A tryptophan on a helix of YtcD, a putative HTH-type transcriptional regulator from Streptomyces, sits at the heart of our binding site, surrounded by the loops of an antibody Fv.

Here is the target: MAHRRHDPNVCGVTAAIAVIEGKWKTTLLWLLESGPHRPAELRRKAPGLTEKVLTQALREMEADGLVDRRVYDVLPLKTEYALTAFGRELAEALSPLSDWGHRRLDRLAGPEAAVRTAS

And the starting antibody: VH: QVQLVESGGGVVQPGRSLRLSCAASGFTFSYYAMHWVRQTPDRGLEWVAIITGILNVLFYADSVKGRFTISRDNYKNTLYLQMNSLRAEDTAVYFCARGSGRSFFPSSLDYWGQGTLVTVSS VL: DIQMTQSPSTLSASVGDRVTITCRASQSIRSRLAWYQQKPGKAPKLLIYKASNLQTGVPSRFSGSGSGTEFTLTISGLQPDDFVTYYCLQYLPASTFGQGTKVEIK

Every structure and outcome here is computed, not measured. Antibody residues carry HC or LC for heavy or light chain, and unlabelled residues are the target's. Numbering is sequential along each chain. Each mutant is built on, and compared with, the best design so far: the template.

## Mutant 1

We begin with HC L55Q and HC G101Y. The leucine rests against Lys23 and Trp24, while the glycine just grazes His102. The mutant ranks better and becomes the template. HC Gln55 keeps Trp24 and hydrogen-bonds to Thr27 and the Lys23 backbone, and HC Tyr101 packs against His102. Either the polar pairing or the added ring could be responsible.

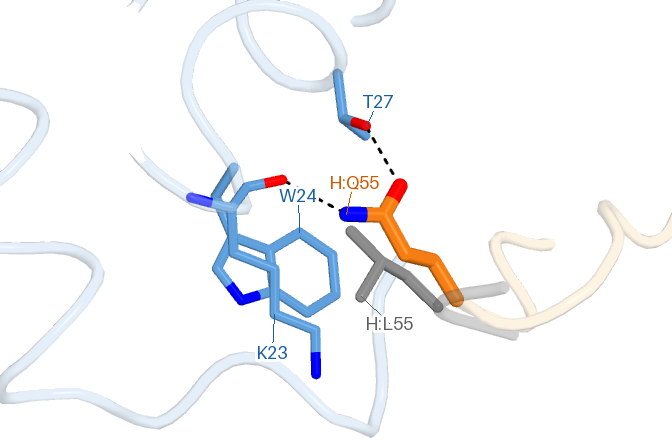
HC L55Q beside Lys23, Trp24 and Thr27, with the old side chain gray, the new one orange and target residues blue. Only one of the repeated predictions is pictured each time, with dashes for its possible hydrogen bonds; the text goes by what most predictions agree on, which may be fewer bonds.

## Mutant 2

HC Y31D replaces a ring lying on Leu105, and LC L92G removes a side chain touching Glu33. The pair underperforms in silico, so we keep the template. Neither position holds a steady contact now, and the pose shifts, probably through lost packing.

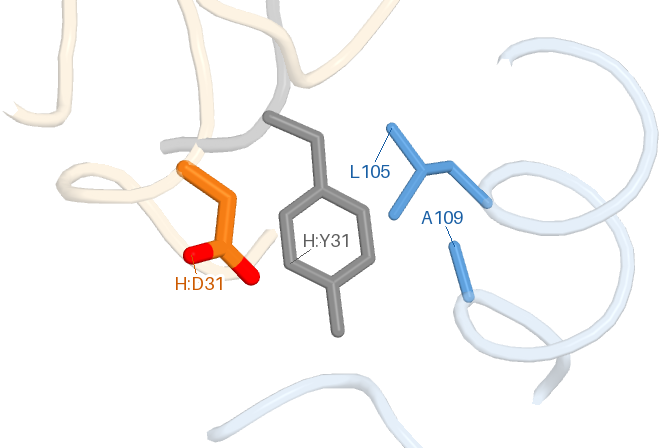
HC Y31D with Leu105 and Ala109.

## Mutant 3

Next come HC S103G and LC P93G. The serine scarcely reaches Ser98; the proline contacts Trp30 and Ser34. The calculation favors this mutant, and both glycines carry forward. LC Gly93 gives up most of its contact, but the HC Gly103 backbone hydrogen-bonds to Ser98 and Asp99. Glycine may let CDR-H3 settle closer to that helix.

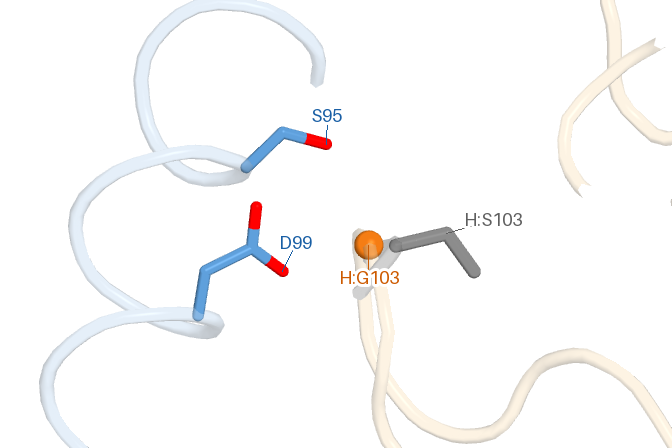
HC S103G with Ser95 and Asp99.

## Mutant 4

HC S107N changes a CDR-H3 residue with no lasting target contact. The modelled interface improves, giving us a new template. The asparagine only brushes Trp30, but elsewhere HC Tyr101 gains a backbone hydrogen bond to Ser98, and HC Val57 reaches Ala46. The benefit may be indirect, through loop shape.

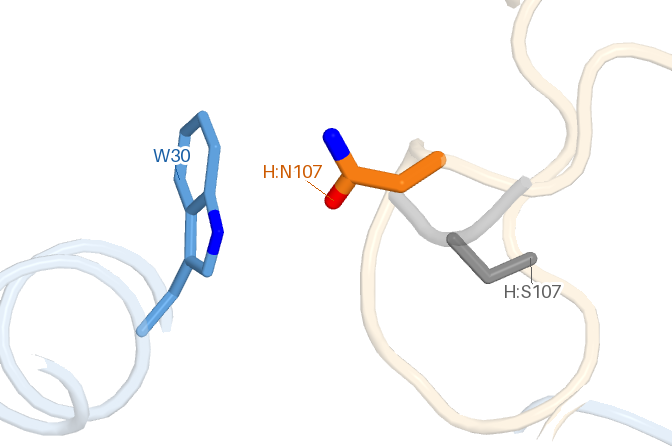
HC S107N with Trp30.

## Mutant 5

Now take HC D110I, where the aspartate hardly touches His102. This ranks far worse and is dropped. The isoleucine finds no steady partner, the pose moves, and CDR-H3 loses backbone hydrogen bonds to Ser98 and Asp99. Perhaps the aspartate supports the loop from its base.

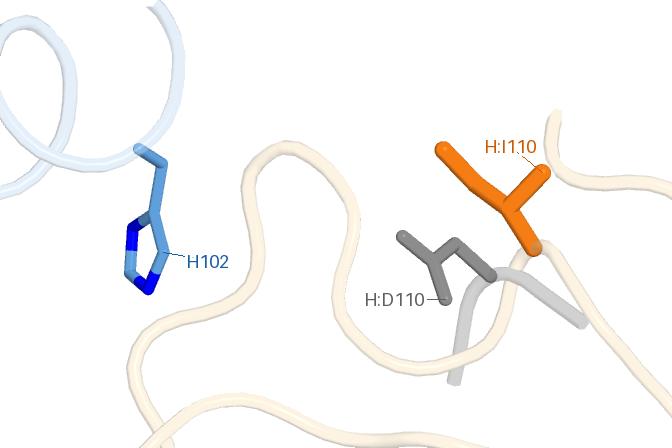
HC D110I with His102.

## Mutant 6

HC V57Y, HC L58Y and HC F59D rewrite part of CDR-H2. The valine contacts Trp30, Leu31 and Ala46, the leucine pairs backbones with Lys45, and the phenylalanine covers Trp30 and Lys45. The calculation strongly disfavors the trio, and the template stands. HC Asp59 forms a salt bridge with Lys45 but leaves Trp30, while HC Tyr58 trades the Lys45 pairing for Arg44 and Pro47. These gains apparently cannot repay the losses.

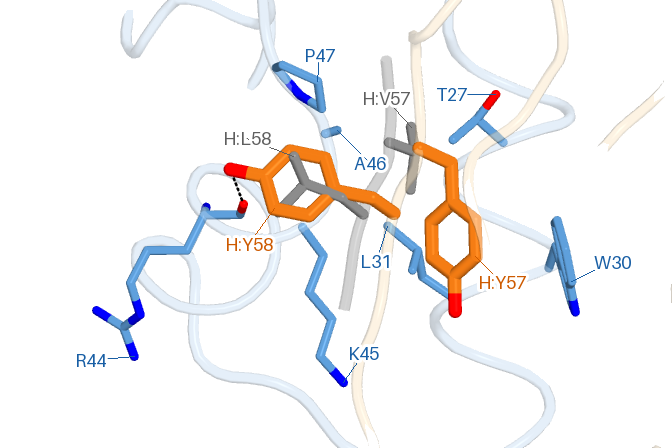
HC V57Y and HC L58Y with Trp30, Leu31, Arg44, Lys45 and Pro47.

## Mutant 7

HC L58P alters only the leucine that pairs with the Lys45 backbone. It underperforms badly in silico, and we set it aside. No reliable pose emerges, so we have no contacts to read. Proline lacks an amide hydrogen and restricts the backbone, either of which could spoil the pairing.

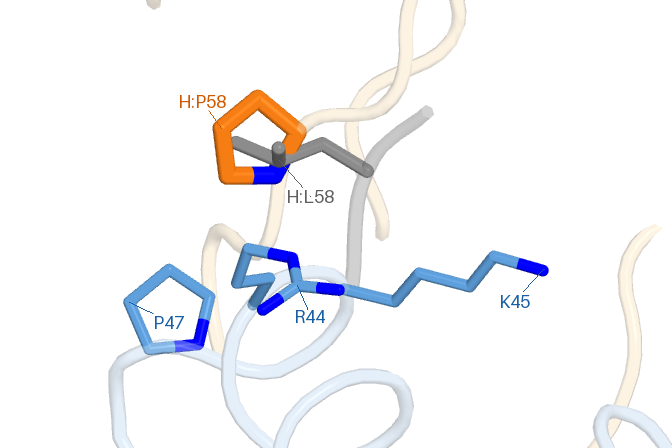
HC L58P laid onto the template's pose, with Arg44, Lys45 and Pro47.

## Mutant 8

Consider LC R32T with LC L92Y. The arginine forms salt bridges with Glu33 and Glu92, and the leucine lies against Glu33 and Ser34. The modelled interface deteriorates sharply, so neither is kept. The tyrosine hydrogen-bonds to Arg88 and the Glu33 backbone, but the threonine holds nothing. Losing a positive charge between two glutamates is a plausible cost.

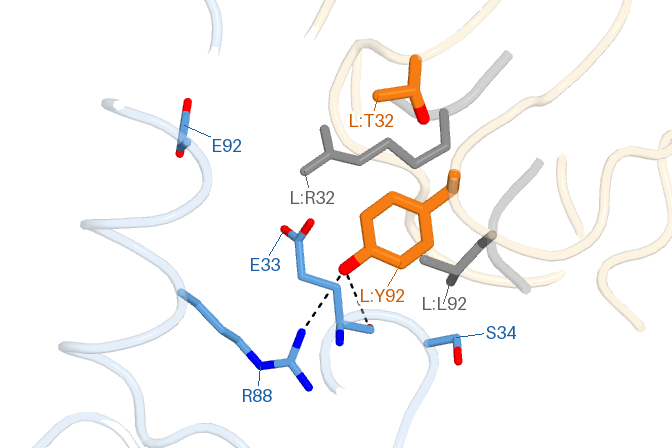
LC R32T and LC L92Y with Glu33, Ser34, Arg88 and Glu92.

## Mutant 9

HC N56F replaces an asparagine that skims Lys45 and Pro47. The ranking is essentially unchanged, and the template stays. The phenylalanine skims the same residues, suggesting that extra bulk here finds little to grip.

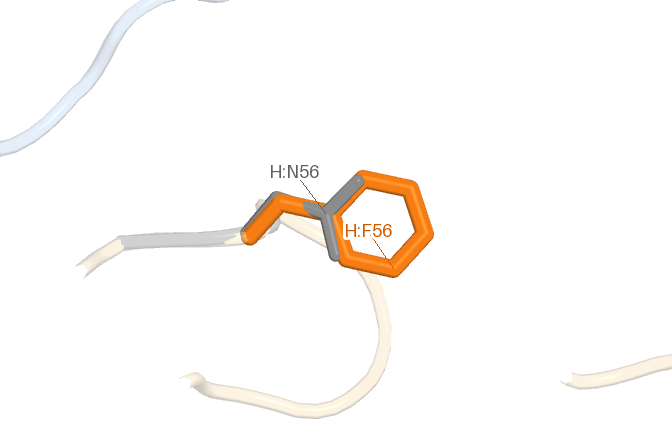
HC N56F, with no target residue near enough to draw.

## Mutant 10

HC Q55H comes with LC G93T. The glutamine engages Lys23, Trp24 and Thr27; the glycine lightly touches Ser34. This combination is computed to be highly unfavorable and is discarded. Histidine retains Lys23 and Trp24 but loses the Thr27 hydrogen bond, while threonine packs against Ser34. The missing bond or a less flexible CDR-L3 could be to blame.

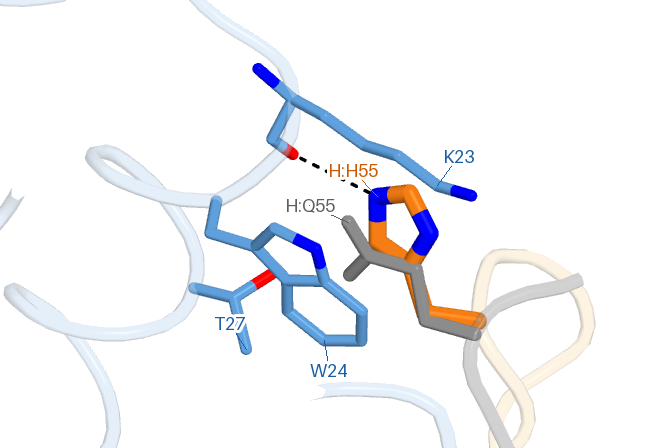
HC Q55H with Lys23, Trp24 and Thr27.

## Mutant 11

Here we have HC V57I and HC F104N. The valine meets Trp30, Leu31 and Ala46, and the phenylalanine nestles among Thr26, Leu29, Ala91 and Leu94. The mutant ranks much worse, leaving the template in place. Isoleucine still covers Trp30, but asparagine abandons the phenylalanine's patch, and the pose shifts. A small amide probably suits that largely nonpolar surface poorly.

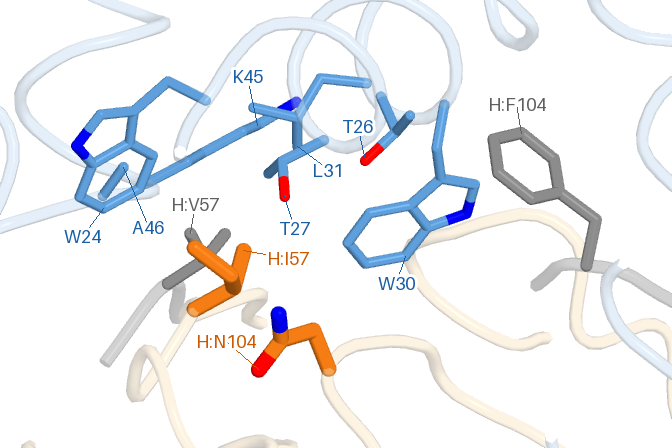
HC V57I and HC F104N with Thr26, Thr27, Trp30, Leu31 and Ala46.

## Mutant 12

HC Y101H is paired with LC G93T. The tyrosine's backbone bonds to Ser98, and the glycine grazes Ser34. The calculation heavily disfavors the result, and we keep neither. Histidine packs against His102 and threonine against Ser34, but the antibody shifts and HC Ile50 loses Trp30. Both mutants containing LC G93T fare poorly, which casts suspicion on it without isolating it.

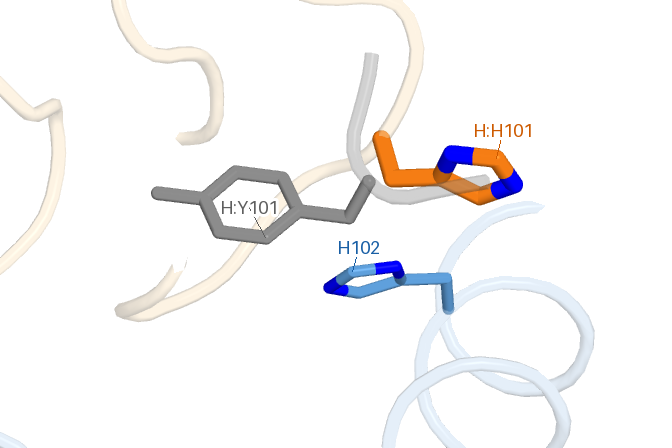
HC Y101H with His102, the old binder laid onto the new pose.

## Mutant 13

In HC R102Y with LC L92I, the outgoing arginine contacts His102 and forms a salt bridge with Asp106; the leucine touches Glu33 and Ser34. The mutant ranks about level with the template, which we retain. Tyrosine lies against Asp99 and His102, perhaps offsetting the lost salt bridge, and isoleucine preserves the leucine's contacts.

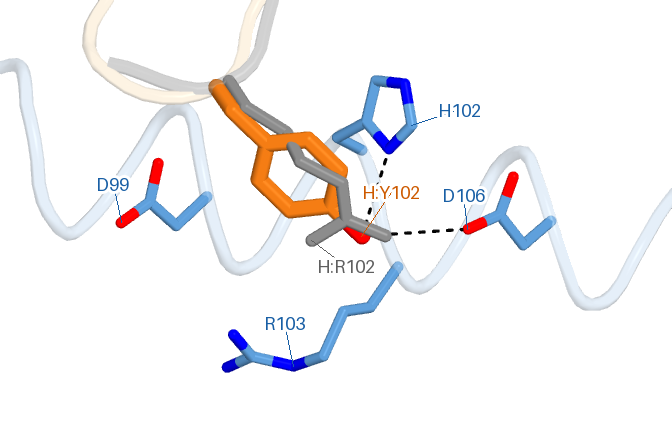
HC R102Y with Asp99, His102, Arg103 and Asp106.

## Mutant 14

HC R102L, LC R30K and LC R32K exchange three arginines. The first engages His102 and Asp106, the second Glu33 and Arg88, and the third Glu33 and Glu92. The set is computed to be unfavorable and goes no further. Leucine keeps only the His102 packing. Both lysines pair with Glu33, and LC Lys30 takes over Glu92. The lost Asp106 bridge may matter, as may lysine's more limited hydrogen bonding.

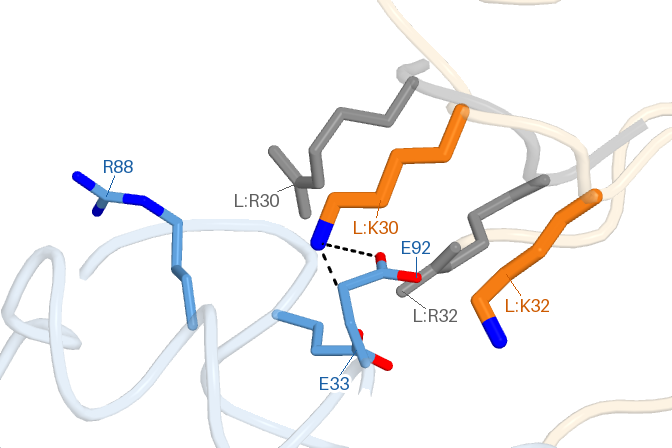
LC R30K and LC R32K with Glu33, Arg88 and Glu92.

## Mutant 15

HC F27L, HC F104L and LC R30L each introduce leucine. HC Phe27 has no stable contact, HC Phe104 occupies the patch around Leu29, and LC Arg30 pairs with Glu33 close to Arg88. This mutant outperforms the template in silico and replaces it. HC Leu104 still reaches Leu29, Ala91 and Leu94, while the other leucines have no steady partners. Relieving repulsion from Arg88 might help, though we cannot separate the three effects.

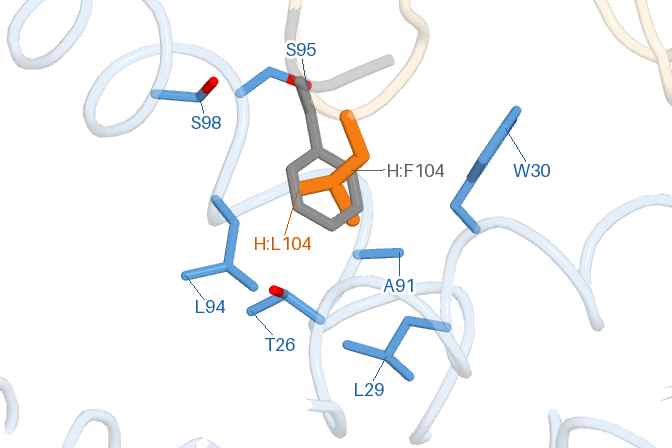
HC F104L with Thr26, Leu29, Trp30, Ala91 and Leu94.

## What the predictions favor

Mutant 15 is our best design overall, ranking far better than the start, with a confidently predicted interface. It carries HC F27L, L55Q, G101Y, S103G, F104L and S107N, plus LC R30L and P93G.

Its sequence is: VH: QVQLVESGGGVVQPGRSLRLSCAASGLTFSYYAMHWVRQTPDRGLEWVAIITGIQNVLFYADSVKGRFTISRDNYKNTLYLQMNSLRAEDTAVYFCARGSYRGLFPNSLDYWGQGTLVTVSS VL: DIQMTQSPSTLSASVGDRVTITCRASQSILSRLAWYQQKPGKAPKLLIYKASNLQTGVPSRFSGSGSGTEFTLTISGLQPDDFVTYYCLQYLGASTFGQGTKVEIK

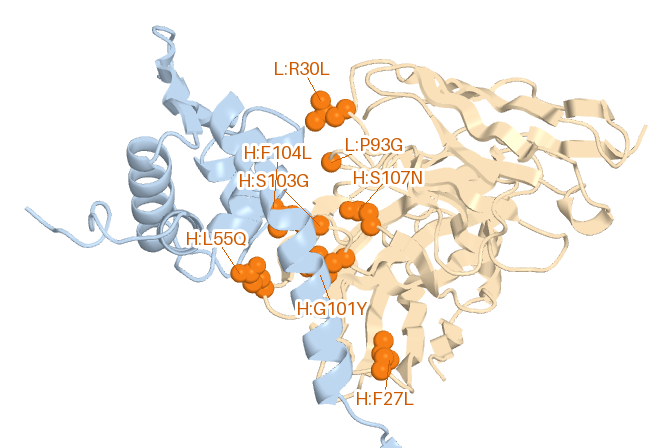
The final complex, with the target pale blue, the antibody pale orange and side chains that differ from the start as orange spheres.

So what does YtcD want? The predictions favor a largely nonpolar collar around Trp30, built from HC Ile50, Thr52, Val57, Phe59, Phe105 and Pro106. They also favor leucine or phenylalanine at HC 104, a backbone at HC 58 free to pair with Lys45, and arginine at LC 32 between Glu33 and Glu92. The better-ranked designs add hydrogen-bonding glutamine at HC 55, tyrosine at HC 101, asparagine at HC 107 and glycines at HC 103 and LC 93, while keeping packing side chains at HC 31 and LC 92.

The clearest predicted liabilities are proline at HC 58 and isoleucine in place of HC Asp110, each tested alone. With less certainty, because these mutations came with others, the calculations advise against small polar residues at HC 59 and HC 104, threonine at LC 93, and removing the positive charge at LC 32.